User: How can a small helical protein grip a surface that mixes small and greasy side chains with charged and polar ones? The target is the ribosomal processing cysteine protease Prp from a Spirochaetota bacterium, and the binder is a 77-residue minibinder.

Target sequence: MITIIVQGIDVTNNHFSLSGSVFAVSITGHSGQASKGNDIVCAGVSALSQSVALALEYYEIAHSISQQEGLLEFSVNLDSLHDDKKIRCESLVSVFILGINEIRKQYPEFVRVSIKE

Starting binder: SERLRRRLAFLRWLLRAFQDDARDLERMIERAEAELDPDDEADRRDLRFLRAMHEFTQIAIAVVEERIREVERRIAQ

Modelled complex:
Amino acid sequence: MITIIVQGIDVTNNHFSLSGSVFAVSITGHSGQASKGNDIVCAGVSALSQSVALALEYYEIAHSISQQEGLLEFSVNLDSLHDDKKIRCESLVSVFILGINEIRKQYPEFVRVSIKE
Amino acid sequence: SERLRRRLAFLRWLLRAFQDDARDLERMIERAEAELDPDDEADRRDLRFLRAMHEFTQIAIAVVEERIREVERRIAQ
Repeated sequence: MITIIVQGIDVTNNHFSLSGSVFAVSITGHSGQASKGNDIVCAGVSALSQSVALALEYYEIAHSISQQEGLLEFSVNLDSLHDDKKIRCESLVSVFILGINEIRKQYPEFVRVSIKE
Repeated sequence: SERLRRRLAFLRWLLRAFQDDARDLERMIERAEAELDPDDEADRRDLRFLRAMHEFTQIAIAVVEERIREVERRIAQ
């Protein structure tokens, strides 16, 4: 089971946007664990989350990126972003959430997504 | 810089992570192709997904490699 906790998004009218002071993502779960379905989902989540982390680093949007065995976390201080970086951040977040939701649709028993306020 | 060196260390870790993912995907694709039942929707779905992720990962490796070169140039100045 891969658990993804997202903070700092607001979803209204099939549209989502950044809200509050912090956008944060925490991704936990065992990559390379036994079951075939789990391995496949791990590969998809890994590629997507690592690519978003790369983009946040590239555009100098990330406040922090932390990685350990079985854990990837990244955050953005929304109050410190200029308008252009905020628009970029919203686009990257949108791609991440849409990609995660597509994975969850295909493999619902292997991914849990929780949105914190 | 210290900031540029931290970014370079992160990018090098990320490159290795993508490269490890690519190797894992290659093994998973090889197994999925060998075990494919062409009449099984789940087998076809899984193989399509794995192939897409492998292609994406190869692109990401190229992007990270270019970013590393850019940061290395900035450090050399």

Advisor: Its two helices need to fit the surface while compensating any polar groups they strip of water. All structures here are computed, as is every verdict on whether a change strengthens, weakens or maintains binding. Each variant is compared with the baseline, the best design so far.

User: Binder Ala17 grazes target Gln50, and Met28 rests on target Asp39. Is A17V+M28I tolerated without loss of affinity?

Advisor: No, predicted affinity falls sharply, and no reliable pose emerges. Both swaps add beta-branched side chains, which suit helices less well, but neither can be singled out.

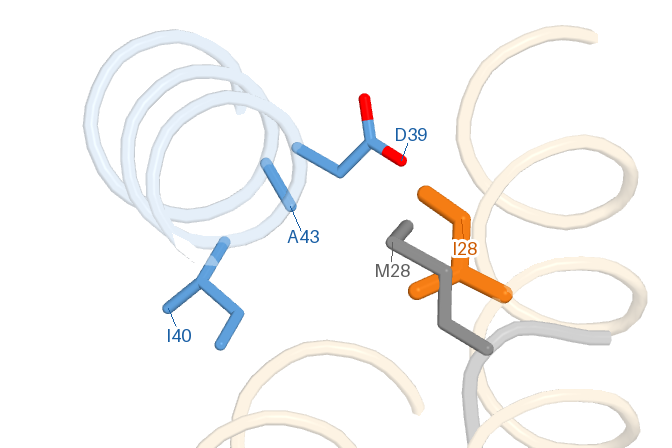
M28I near target Asp39, Ile40 and Ala43, with the old side chain gray, the new one orange and target residues blue. Each close-up shows one of several predicted models, with close polar atoms joined by dashes; some don't hold up in repeat predictions, and the text doesn't count them.

User: Binder Arg7 forms salt bridges with target Glu57 and Glu60, while Asp21 hydrogen-bonds to target Ser46 and Gln50. Is binding lost with R7L+D21L?

Advisor: Yes, predicted binding declines. Leu7 keeps only a packing contact with target Glu57, and Leu21 lies against target Ala43, Ser46 and Ala47. The lost salt bridges may outweigh that new packing, though the swaps are not separated.

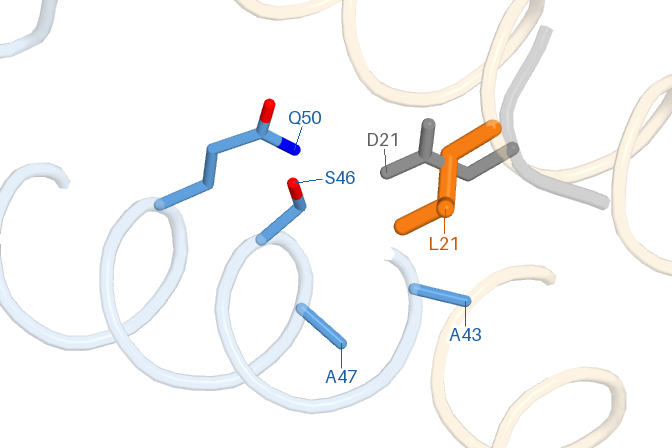
D21L beside target Ala43, Ser46, Ala47 and Gln50.

User: Binder Arg7 also hydrogen-bonds to the backbone of target Glu57, and Ala17 sits by target Gln50. If the binder carried R7E+A17G, would binding get stronger?

Advisor: No, it is predicted to weaken greatly, with the binder's placement uncertain. Glu7 would face two like charges and glycine loosens helices, so either could contribute.

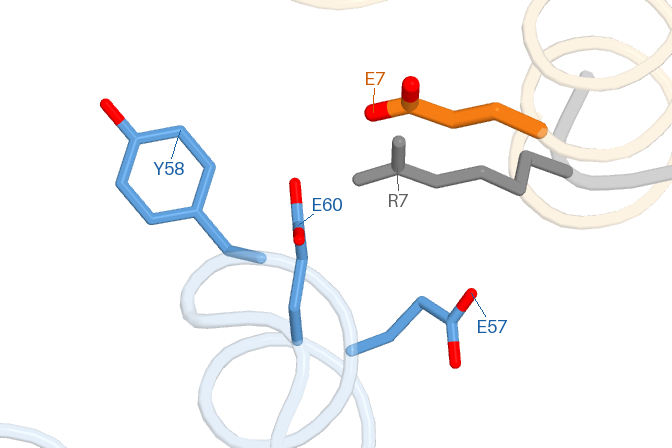
R7E near target Glu57, Tyr58 and Glu60.

User: Binder Phe56 covers target Ala47 and Ser51, and Val64 meets target Leu54. How does F56Y+V64H affect the thermodynamic favourability of binding?

Advisor: It goes down in the prediction, which yields no trustworthy pose. Both swaps bring polar groups to a largely nonpolar patch, where burying them may be costly.

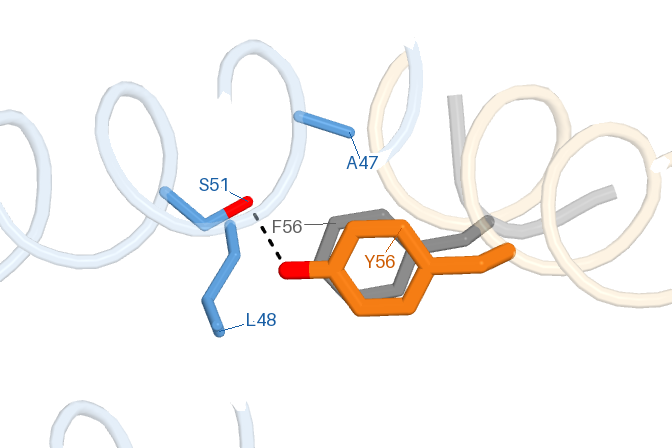
F56Y near target Ala47, Leu48 and Ser51.

User: Binder Asp40, in the loop between the helices, has no lasting target contact. Is D40S tolerated?

Advisor: Yes, with predicted affinity about unchanged. Serine makes no steady contact either, so this charge seems dispensable. The baseline keeps Asp40.

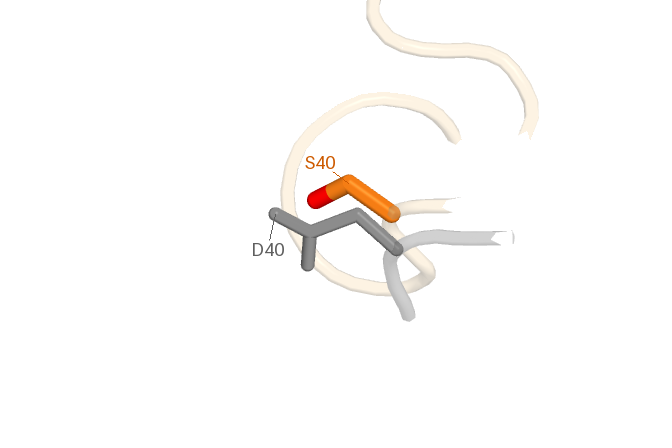
D40S, with no target residue close enough to draw.

User: Binder Asp46 touches target Ile40 and hydrogen-bonds to target Tyr107. Arg67 pairs with target Glu57 and leans on target Tyr58. Is binding lost with D46E+R67K?

Advisor: Yes, modelled binding declines, and the pose is unresolved. Both charges are preserved, which suggests that reach or hydrogen-bond geometry matters at one or both positions.

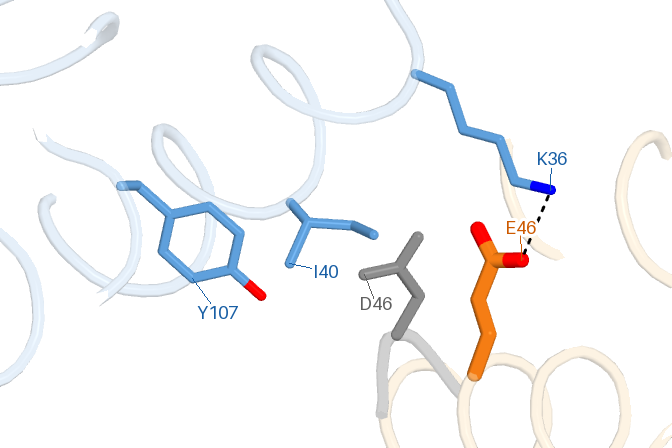
D46E near target Lys36, Ile40 and Tyr107.

User: Binder Asp43 brushes target Lys36, and Arg67 has its salt bridge to target Glu57. Would D43E+R67M strengthen binding?

Advisor: No, it is expected to weaken, and no dependable contacts can be read. Methionine cannot form that salt bridge, a plausible cost, although Glu43 may share the blame.

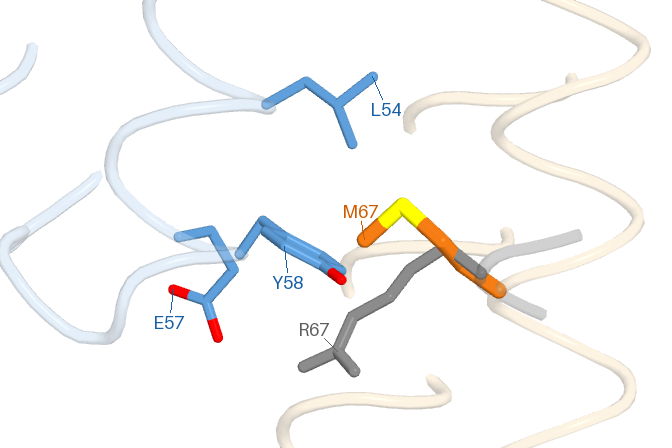
R67M near target Leu54, Glu57 and Tyr58.

User: Binder Arg74 only just reaches target Glu60. What does R74Y do to the favourability of binding?

Advisor: It is essentially unaffected in the prediction. Tyr74 has no steady partner, so the original contact probably adds little. The swap is not kept.

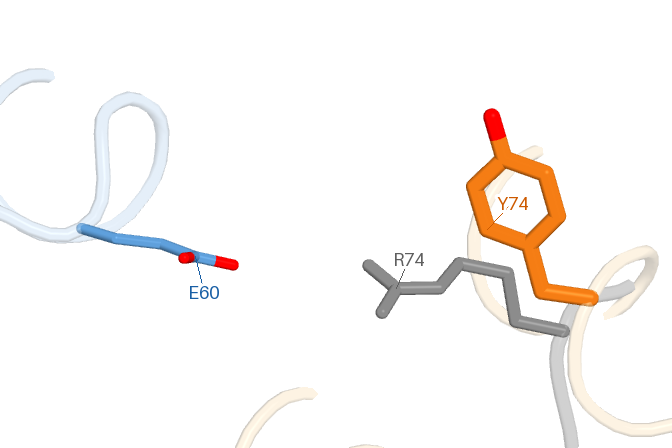
R74Y near target Glu60.

User: Binder Arg45 hydrogen-bonds to the backbone of target Gln106 and lies against target Tyr107, while Phe56 covers target Ala47 and Ser51. Is R45H+F56I tolerated?

Advisor: No, predicted affinity is lost. His45 hydrogen-bonds to target Gln106 but leaves Tyr107, and Ile56 only skims target Ser51. Binder Val63 gains contact with target Leu54, apparently too little to offset the packing lost by the two shorter side chains.

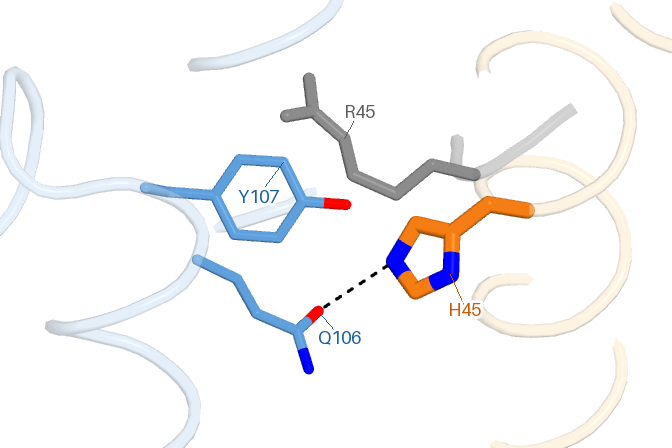
R45H beside target Gln106 and Tyr107.

User: Binder Leu25 sits on target Ala43. Is binding lost with L25R?

Advisor: Yes, computed binding declines, without a convincing pose. This lone swap puts a long, charged side chain against a methyl group, so the spot probably needs nonpolar cover.

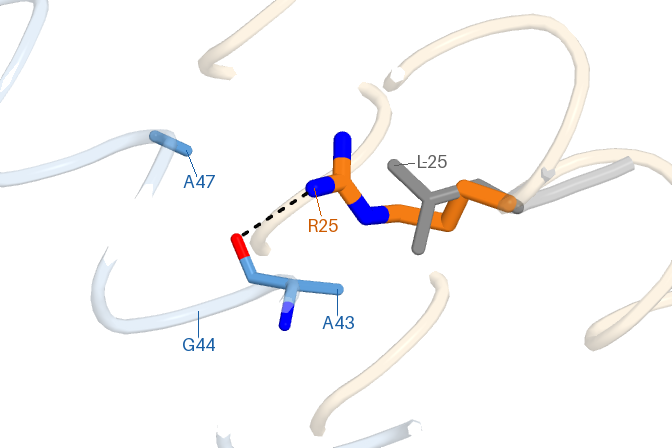
L25R near target Ala43, Gly44 and Ala47.

User: Binder Asp21 hydrogen-bonds to target Ser46 and Gln50. Would D21V make binding stronger?

Advisor: Yes, much stronger in the prediction, and this becomes the baseline. Val21 only lightly touches target Ala43, Ser46, Ala47 and Gln50. Elsewhere, binder Phe10 gains target His63, Trp13 gains target Ile65, and Phe18 gains target Ser51. Burying the aspartate's charge may have cost more than its hydrogen bonds repaid, and the helix seems to settle better without it. Any such benefit from Leu21 earlier could have been masked by R7L.

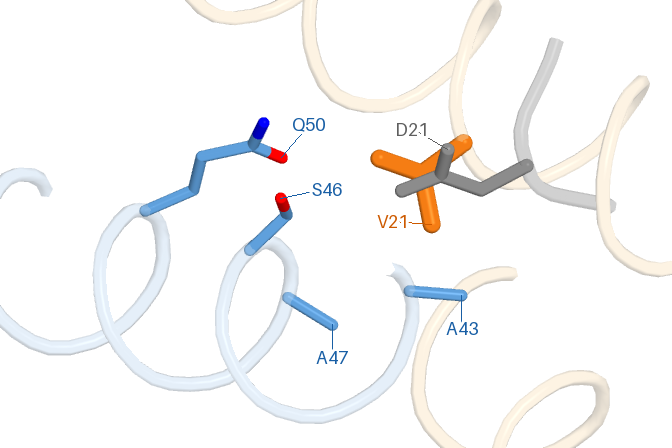
D21V beside target Ala43, Ser46, Ala47 and Gln50.

User: Binder Phe10 now nestles against target Glu57, His63 and Ile65, and Thr57 grazes target Ala47. How does F10L+T57W affect the favourability of binding?

Advisor: It drops steeply in the prediction, leaving the pose in doubt. Leucine may underfill the ring's place, tryptophan may crowd the target helix, or both.

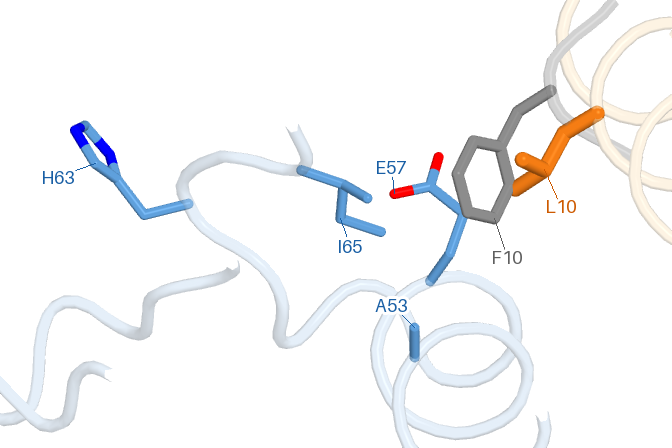
F10L near target Ala53, Glu57, His63 and Ile65.

User: Binder Phe10 has those same partners, and Asp46 contacts target Ile40 and Tyr107. Is F10Y+D46E tolerated?

Advisor: No, predicted affinity falls heavily, and the binder cannot be placed reliably. The added hydroxyl might not fit, but D46E also appeared in an earlier weakened variant, so the cause is open.

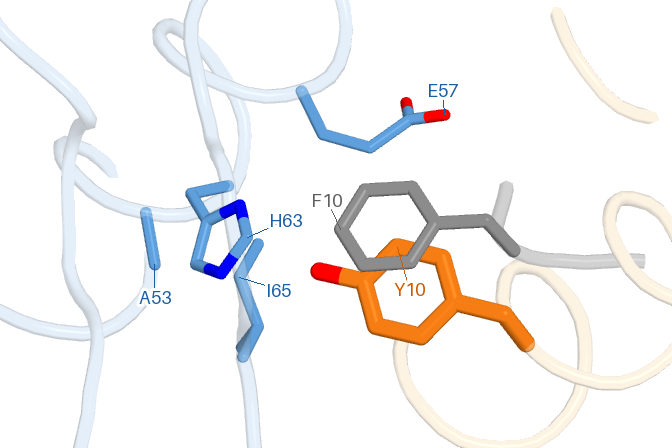
F10Y near target Ala53, Glu57, His63 and Ile65.

User: Binder Val64 rests against target Leu54. Is binding lost with V64I?

Advisor: Yes, predicted binding declines severely, with no credible pose. Only one carbon is added, which suggests very little spare room, consistent with the decline in the variant containing the larger His64.

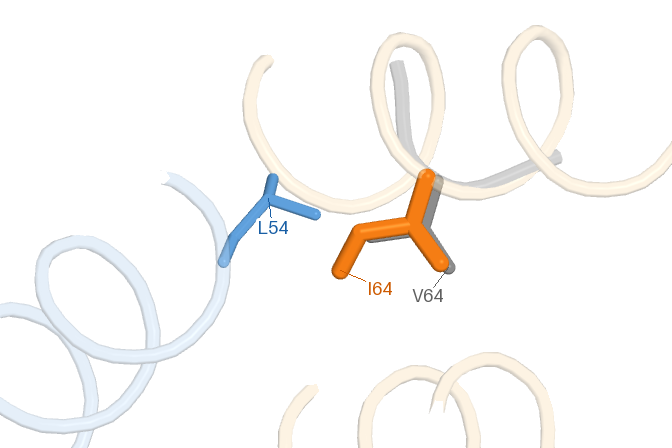
V64I near target Leu54, with the variant overlaid on the earlier design's pose.

User: Binder Ala60 has no steady target partner, and Val64 touches target Leu54. Would A60M+V64A strengthen binding?

Advisor: Yes, it is predicted to get stronger, and both swaps join the baseline. Met60 reaches target Ser51, Ala64 only brushes target Leu54, and binder Leu14 picks up target Ala53. Moving bulk one turn along the helix may fill a gap while easing a tight spot, though neither swap is tested alone.

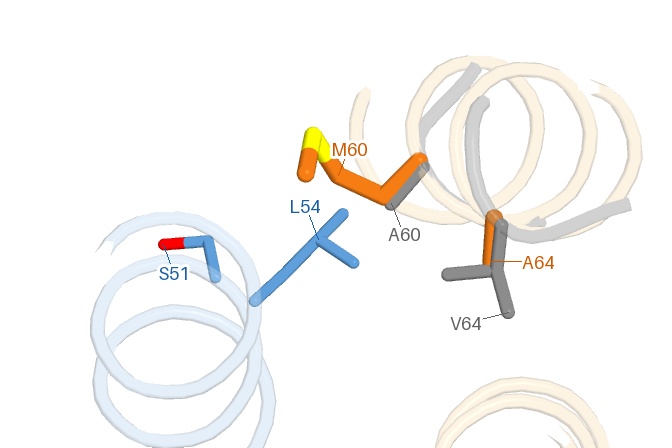
A60M+V64A beside target Ser51 and Leu54.

User: Binder Glu30 makes no lasting target contact, while Met53 lies over target Gly44. How does E30A+M53V affect the favourability of binding?

Advisor: It goes up in the prediction, so both are carried forward. Ala30 still has no steady contact, and Val53 still covers target Gly44. The contacts don't explain the gain. A compact valine might sit better over glycine, but Ala30 could instead help the binder's own helix.

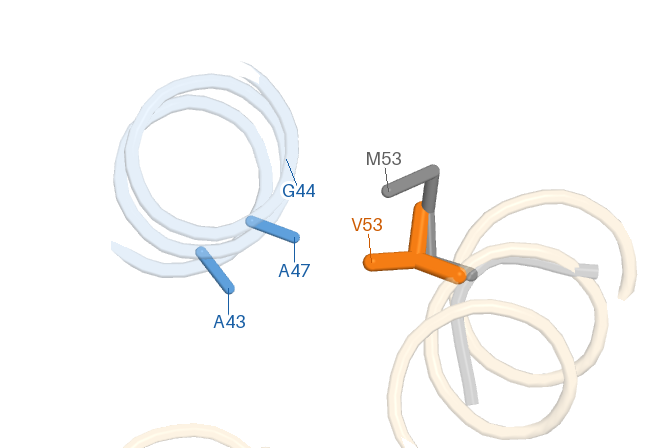
M53V beside target Ala43, Gly44 and Ala47.

User: Binder Phe49 fits among target Ile40, Gly44, Ile103 and Tyr107. Is F49W tolerated?

Advisor: No, modelled affinity falls. Trp49 keeps target Ile40, Ile103 and Tyr107 but trades Gly44 for Gln106. The larger ring probably sits less deeply in this pocket.

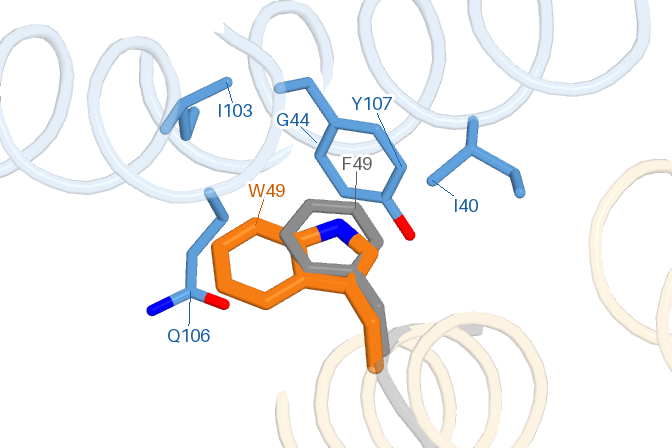
F49W among target Ile40, Gly44, Ile103, Gln106 and Tyr107.

User: Binder Trp13 lies against target Ile65. Is binding lost with W13H?

Advisor: Yes, predicted binding declines. His13 loses target Ile65 and merely grazes target Gln67. The smaller, more polar ring likely covers too little of this strand.

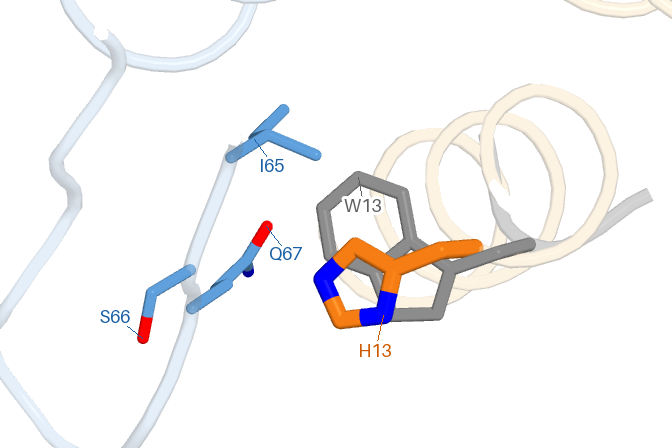
W13H near target Ile65, Ser66 and Gln67.

User: Binder Arg73 has no steady contact with the target. Would R73A make binding stronger?

Advisor: No, predicted binding stays about the same. Ala73 is likewise without a partner, as expected outside the interface, and the baseline keeps Arg73.

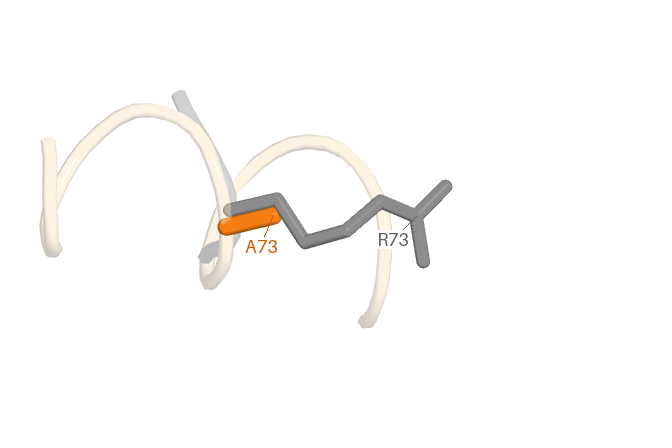
R73A, with no target residue near enough to show.

User: Which design comes out best overall?

Advisor: The one carrying D21V+E30A+M53V+A60M+V64A. It is predicted to bind far better than the start, and its interface is modelled with confidence.

Final binder: SERLRRRLAFLRWLLRAFQDVARDLERMIARAEAELDPDDEADRRDLRFLRAVHEFTQIMIAVAEERIREVERRIAQ

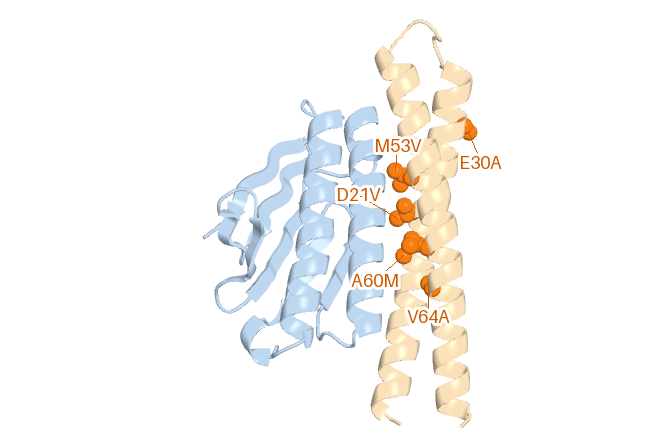
The whole final complex, with the target pale blue, the binder pale orange and side chains that differ from the start as orange spheres.

User: So what does this target want from a binder?

Advisor: The predictions favor closely sized nonpolar side chains along the target helix from Ile40 to Leu54. Single swaps support valine over aspartate at binder position 21, leucine over arginine at 25, phenylalanine over tryptophan in the pocket at 49, and tryptophan over histidine at 13, against target Ile65. Binder Met60 with Ala64, and Val53 with Ala30, are favored as pairs. Binder Phe10 and Phe56 also carry packing, though they are only changed alongside other residues.

Around that core, the models favor keeping binder Arg7 and Arg67 at the acidic patch of target Glu57 and Glu60, and binder Arg45 and Asp46 by target Tyr107, again on evidence from paired swaps. Binder positions 40, 73 and 74 seem to matter little. The predictions argue against charge at binder positions 21 and 25, extra bulk at 49 and 64, and a small polar ring at 13.